A phenylalanine on a loop of anthranilate 1,2-dioxygenase from Photorhabdus offers a binder a broad aromatic surface, with a proline and a leucine next in line. This enzyme is the target, and the starting design is an 84-residue minibinder.

Target sequence: MNRTPEFRELTLDVQWLYTLYNEFLDEGNIEQWPNFFVKDSHYRITSRENFDQNFPLSFVLCDGQKMIKDRAIALQKTVMYRRRSQCRIVSGVRLISIDDVNVYGIKACSSFAIYESLYGESSKLLVCGRSHDVIVQDDDILKFKDRVCIIDTNVIPDSMVFPI

Starting binder sequence: MAKYVVRVYSEEGEKEYYFKTKREAYSLVADTAKEKGWYIDGNPTLIDKRAITVLVPPADFGEYLLTGKAKQLPIVFEIEELDN

All structures and outcomes here are computed, with effects on binding inferred from modelled complexes and none measured.

At the start, the binder's first helix lies against that target loop, Phe55, Pro56 and Leu57. Its third strand and the following loop reach target residues including Phe59, Met67 and Asn154, while its second helix meets the target's Arg71, Ala74 and Thr78. Each step edits the parent sequence, meaning the best binder design so far.

## Step 1: Two lysines

What does Phe61Lys/Gly62Lys do in the second helix? Predicted affinity decreases sharply. In the parent sequence, Phe61 rests against the target's Arg71 and Ala74, and Gly62 grazes that same alanine. The variant cannot be placed reliably, so repulsion between the lysines and the target's arginine is only a possible explanation.

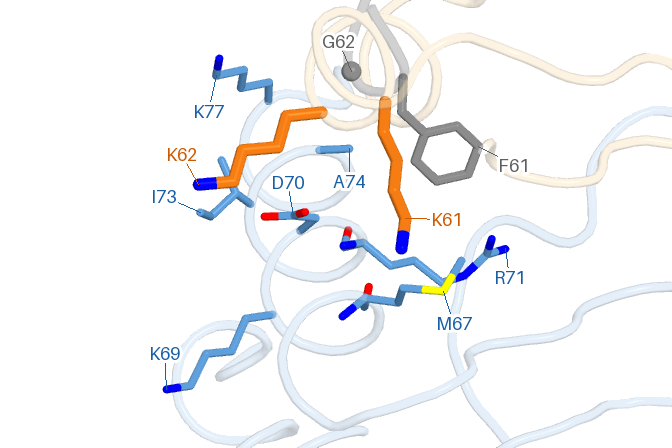
Phe61Lys/Gly62Lys is laid onto the parent pose near target Asp70, Arg71, Ala74 and Lys77, with old side chains in gray, new ones in orange and target residues in blue. In every panel, a dashed line is a polar contact in that particular model; the text goes by what most predictions agree on, which may be fewer bonds.

## Step 2: Aspartate and methionine

How does Tyr26Asp/Leu65Met fare? It comes out far behind in the prediction. The binder's Tyr26, in the first helix, covers target Phe55, Pro56 and Leu57, while its Leu65, in the second, only brushes target Leu75. A short, charged aspartate plausibly suits that nonpolar patch poorly, though the modelled complex is too uncertain to show it.

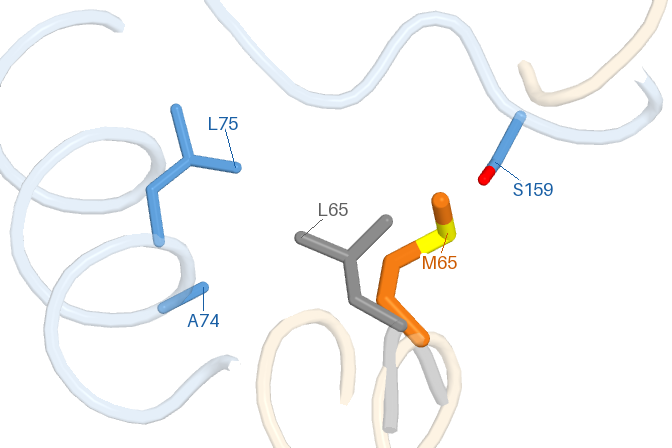
Leu65Met is laid onto the parent pose beside target Ala74, Leu75 and Ser159.

## Step 3: Tryptophan and arginine

Does Tyr26Trp/Phe61Arg help or hurt? It is expected to hurt badly. One edit enlarges the ring beside target Phe55, and the other replaces the ring beside target Arg71 with a positive charge. Crowding or repulsion could be responsible, but there is no dependable pose to inspect.

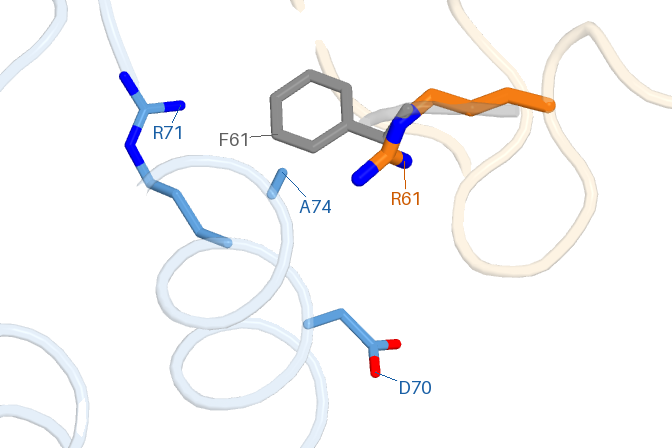
Phe61Arg is overlaid on the parent pose with target Asp70, Arg71 and Ala74.

## Step 4: Isoleucine and tryptophan

What about Tyr26Ile/Phe61Trp at the same positions? Predicted affinity is lower. Both replacements are hydrophobic, which suggests that nonpolar character alone cannot reproduce the original fit against the target's loop and helix. The new contacts remain uncertain, and neither edit can be singled out.

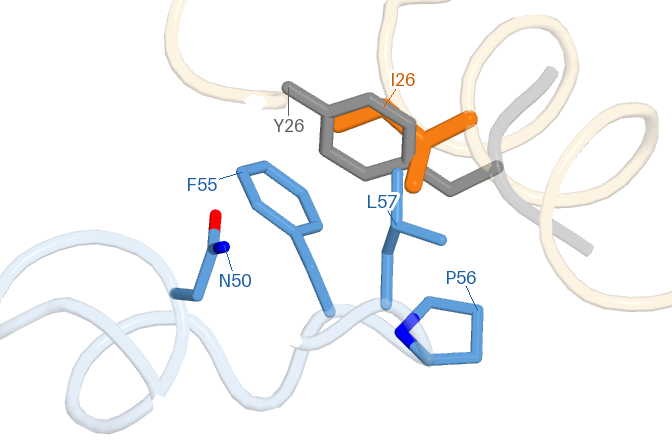
Tyr26Ile appears with target Asn50, Phe55, Pro56 and Leu57.

## Step 5: Related side chains

What follows from Arg23Lys/Tyr26Phe in the first helix? The variant is expected to be a much weaker binder. The binder's Arg23 hydrogen-bonds to the backbone of target Gln53 and Asn54 and leans on target Phe55. Lysine keeps the charge without arginine's spread of hydrogen-bond donors, and phenylalanine keeps the ring without its hydroxyl. Either loss could matter, as no trustworthy pose emerges.

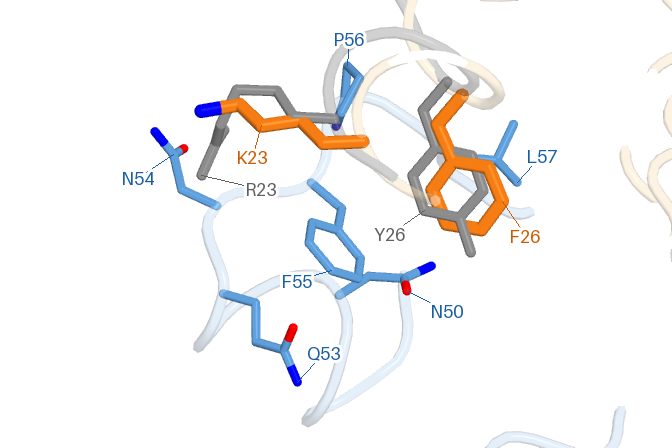
Arg23Lys/Tyr26Phe is shown near target Gln53, Asn54, Phe55, Pro56 and Leu57.

## Step 6: Two strand positions

How does Val5Ile/Tyr39Phe compare? It comes out ahead in the prediction, and both edits enter the parent sequence. On the binder's third strand, Phe39 keeps the tyrosine's contacts with target Met67 and Asp70 and adds target Arg71. Binder Ile47 also gains contact with target Asn154.

A less polar ring may sit better against the methionine and the carbon portions of its charged neighbours. Binder position 5, on the first strand, has no lasting target contact before or after, but its contribution cannot be excluded.

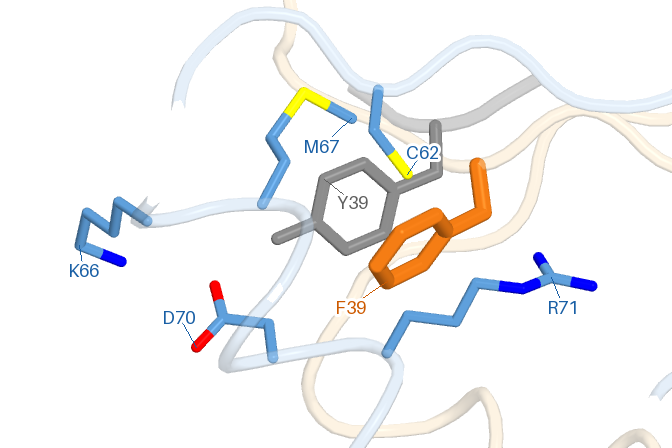
Tyr39Phe is shown among target Cys62, Lys66, Met67, Asp70 and Arg71.

## Step 7: A leucine in each helix

What is the effect of Lys22Leu/Pro58Leu? Predicted affinity is far lower. The binder's Leu22 still touches target Phe55 but cannot make the lysine's salt bridge to target Glu49. Binder Leu58 meets target Asp70 more fully than proline does, while binder Ile47 loses target Asn154. The missing charge pair is a plausible cause, though it is not tested alone.

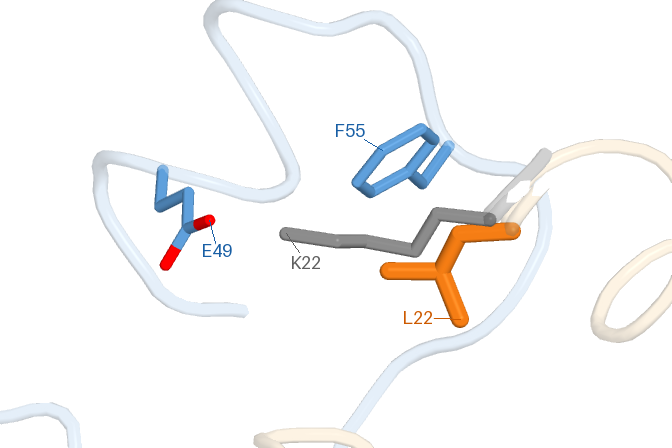
Lys22Leu appears beside target Glu49 and Phe55.

## Step 8: Methionine and valine

Where does Phe61Met/Leu65Val leave the design? It falls far behind in the prediction. In the binder's second helix, Met61 keeps target Ala74 but loses target Arg71, and Val65 retains the leucine's contact in this parent with target Val161. Binder Ile47 again parts from target Asn154. A flexible methionine may substitute poorly for a flat ring against arginine, although the shorter valine could also contribute.

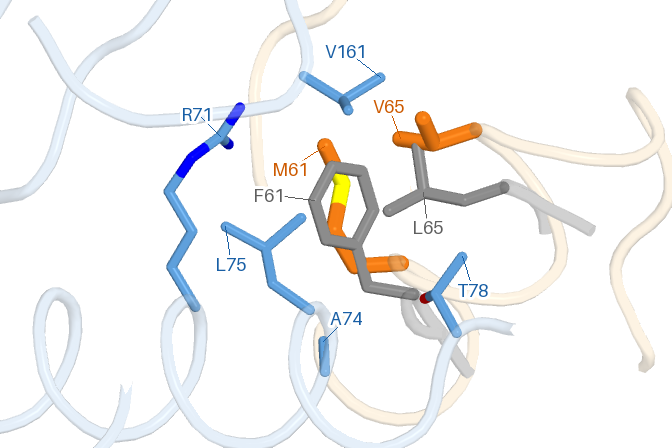
Phe61Met/Leu65Val is shown with target Arg71, Ala74, Leu75, Thr78 and Val161.

## Step 9: Larger side chains

What happens with Ala30Leu/Phe39Trp? Predicted affinity decreases steeply. The binder's Ala30, in the first helix, sits against target Pro56, and its Phe39 lies along target Met67, Asp70 and Arg71. Either spot may lack room for extra bulk, but the variant's placement is too doubtful to tell.

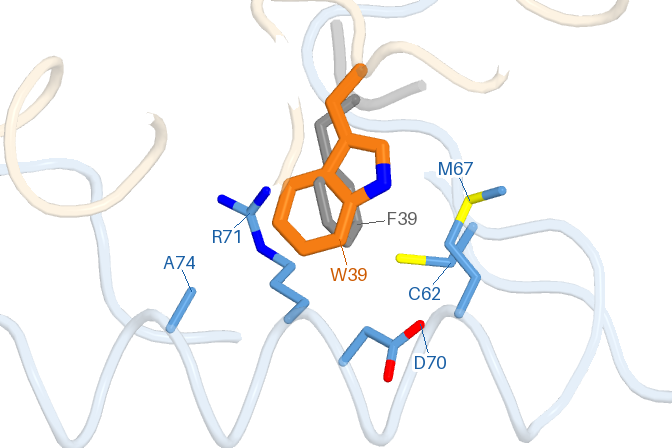
Phe39Trp appears among target Cys62, Met67, Asp70, Arg71 and Ala74.

## Step 10: Proline in, proline out

How does the design respond to Phe39Pro/Pro44Leu? The pair is expected to hurt greatly. It removes the ring beside target Met67 and the loop proline that meets target Leu57, Ser58 and Phe59. Proline tends to disrupt strands and stiffen loops, so both edits might alter the binder's backbone. No reliable complex is available to confirm this.

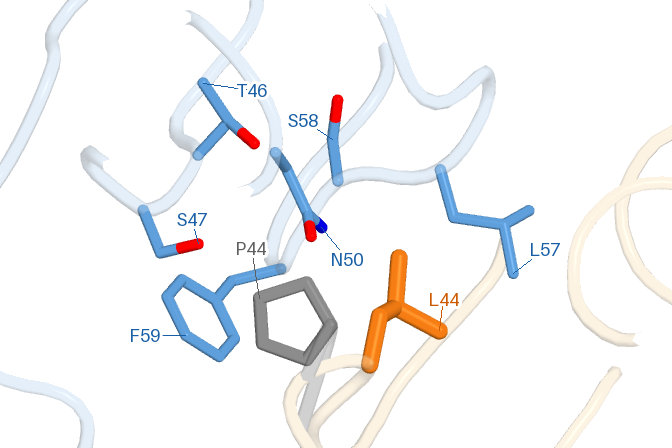
Pro44Leu is shown near target Asn50, Leu57, Ser58 and Phe59.

## Step 11: Lysine and asparagine

What does Arg7Lys/Thr45Asn bring? Predicted affinity increases greatly, and both edits are carried forward. In the binder's loop, Thr45 only skims target Ser47, Glu49, Asn50 and Asn154, whereas its replacement hydrogen-bonds to target Asn50. The amide's longer reach may suit this polar patch. Binder position 7, on the first strand, makes no consistent target contact either way, though the edits are not tested separately.

Elsewhere, binder Asp41 gains a hydrogen bond to target Ser159. The binder's Ile40, Pro44 and Ile47 give up packing against target Leu61, Ser58 and Asn154, respectively, so a predicted improvement can come with some lost contacts.

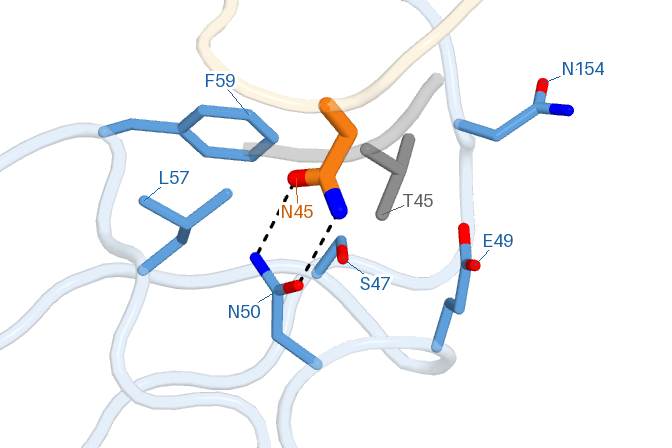
Thr45Asn appears with target Ser47, Glu49, Asn50 and Asn154.

## Step 12: Glutamine and tryptophan

How does Ile40Gln/Phe61Trp turn out? Predicted affinity is about the same, and the parent sequence stays. On the third strand, binder Gln40 replaces glancing contacts with a hydrogen bond to the backbone of target Ser58. Binder Trp61 keeps target Ala74 but loses target Arg71. The links from binder Asp41 to target Ser159 and binder Pro58 to target Asp70 also go, so gains and losses may cancel.

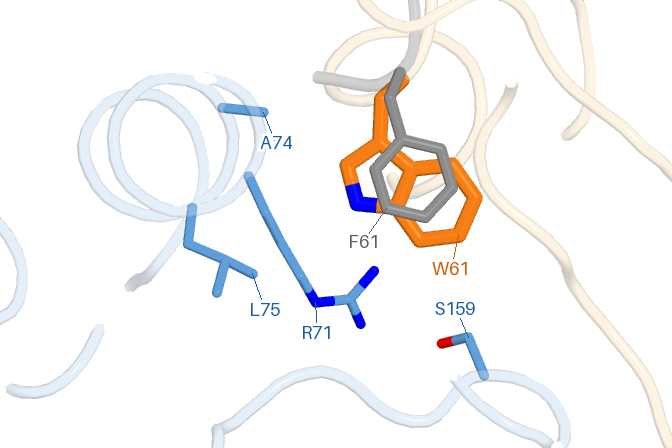
Phe61Trp is shown beside target Arg71, Ala74, Leu75 and Ser159.

## Step 13: Two aromatic rings

Is Arg23Phe/Leu66Tyr expected to make a stronger or weaker binder? The prediction points to a weaker one. Binder Phe23 lies against target Phe55 and Pro56 but cannot supply arginine's hydrogen bonds to the target backbone. In the second helix, binder Tyr66 loses the leucine's contact with target Thr78.

The salt bridge to target Glu49 and the hydrogen bond to target Ser159 also disappear. New contacts with target Leu61 and Asp63 apparently do not compensate.

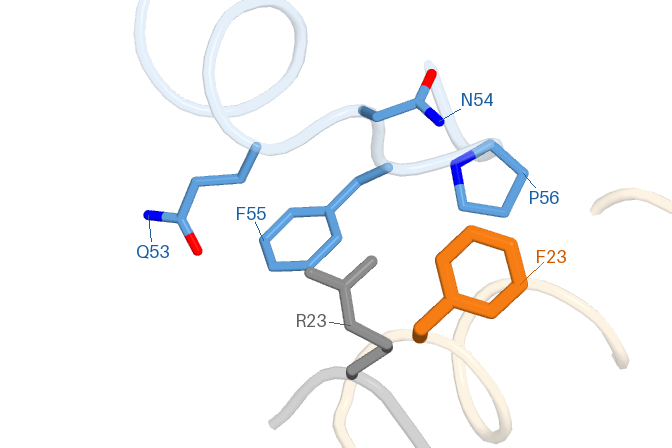
Arg23Phe appears with target Gln53, Asn54, Phe55 and Pro56.

## Step 14: From ring to amide

What does Tyr26Gln do on its own? Predicted affinity is much lower. The glutamine keeps the tyrosine's contacts with target Phe55 and Leu57, adds target Pro56 and hydrogen-bonds to the backbone of target Leu57. The binder's loop gains contacts too, although its Asp41 loses the bond to target Ser159.

These contacts do not explain so large a drop. Tyrosine's particular shape and hydroxyl may both matter, an inference consistent with the setbacks of the pairs containing aspartate, tryptophan, isoleucine or phenylalanine here.

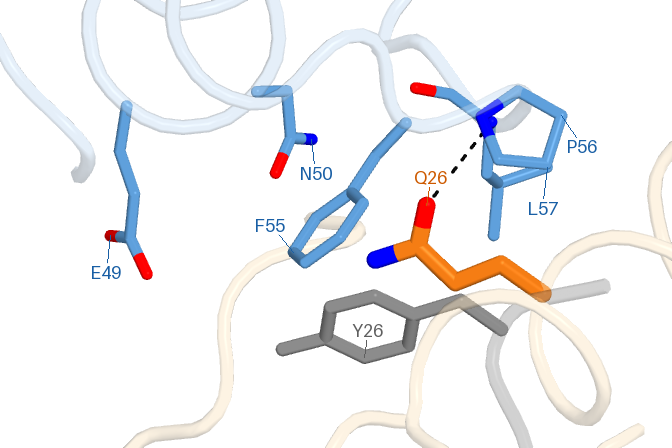
Tyr26Gln is shown near target Glu49, Asn50, Phe55, Pro56 and Leu57.

## Step 15: Leucine and glutamine

What comes of Asn43Leu/Ala59Gln? The prediction is roughly level, and neither edit is kept. In the binder's loop, Leu43 gives up a hydrogen bond to the backbone of target Asn154 and only grazes the target. Binder position 59, in the second helix, has no stable contact in either form.

The bond to target Ser159 is lost, but the backbone of binder Pro44 hydrogen-bonds to target Asn50, and binder Lys34 reaches target Leu61 and Asp63, perhaps restoring the balance.

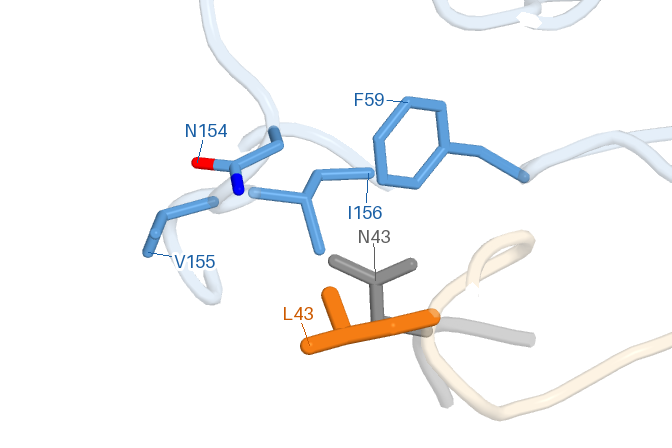
Asn43Leu appears beside target Phe59, Asn154, Val155 and Ile156.

## Step 16: One methyl group

Does Gly62Ala help or hurt? It is expected to help, and it joins the parent sequence. Where glycine scarcely reaches target Ala74, alanine nestles against target Ala74 and Lys77. The methyl group probably fills a small gap, and alanine may also steady the second helix. The binder's Ile40 and Asn45 gain contact with target Ser58 and Asn154, respectively, while its Pro58 loses target Asp70.

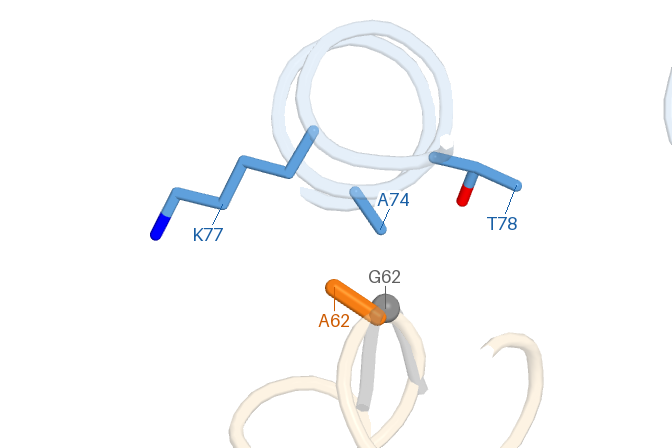
Gly62Ala is shown with target Ala74, Lys77 and Thr78.

## What the target asks of a binder

The best design overall carries Val5Ile/Arg7Lys/Tyr39Phe/Thr45Asn/Gly62Ala. Its predicted affinity is far higher than that of the start, and its interface is modelled with confidence.

Final binder sequence: MAKYIVKVYSEEGEKEYYFKTKREAYSLVADTAKEKGWFIDGNPNLIDKRAITVLVPPADFAEYLLTGKAKQLPIVFEIEELDN

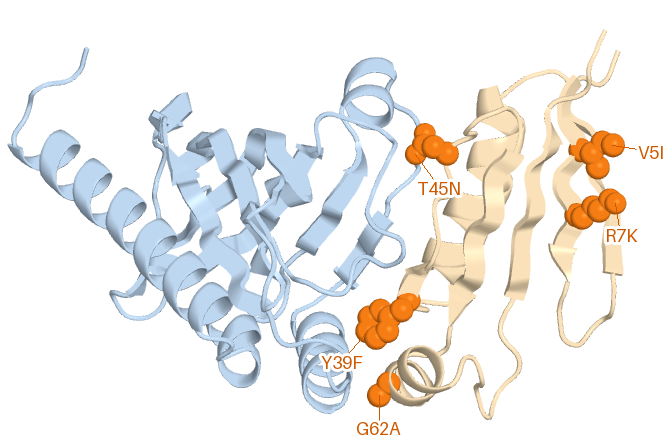
The whole final complex shows the target in pale blue, the binder in pale orange and the side chains that differ from the start as orange spheres.

In the binder's first helix, the predictions favor Tyr26 against target Phe55 and Leu57, with compact, nonpolar Val29 and Ala30 alongside. They also favor binder Lys22 for the salt bridge to target Glu49, and binder Arg23 for hydrogen bonds to the target loop's backbone.

In the third strand and following loop, they favor nonpolar binder residues, Phe39 against target Met67, Asp70 and Arg71, and Ile40 and Pro44 around target Phe59. The binder's polar Asp41, Asn43 and Asn45 hydrogen-bond to target Ser159, Asn154 and Asn50, respectively, although the first two bonds appear replaceable by other contacts. In the binder's second helix, the preference is for aromatic Phe61 and small Ala62 around target Ala74, with Leu65 and Leu66 meeting target Val161 and Thr78.

The predictions argue most directly against replacing binder Tyr26. Paired edits, where the cause is less certain, also caution against positive charges at binder positions 61 and 62, extra bulk at 30 and 39, moving proline from the loop into the strand, and trading the charged side chains at 22 and 23 for hydrophobic ones.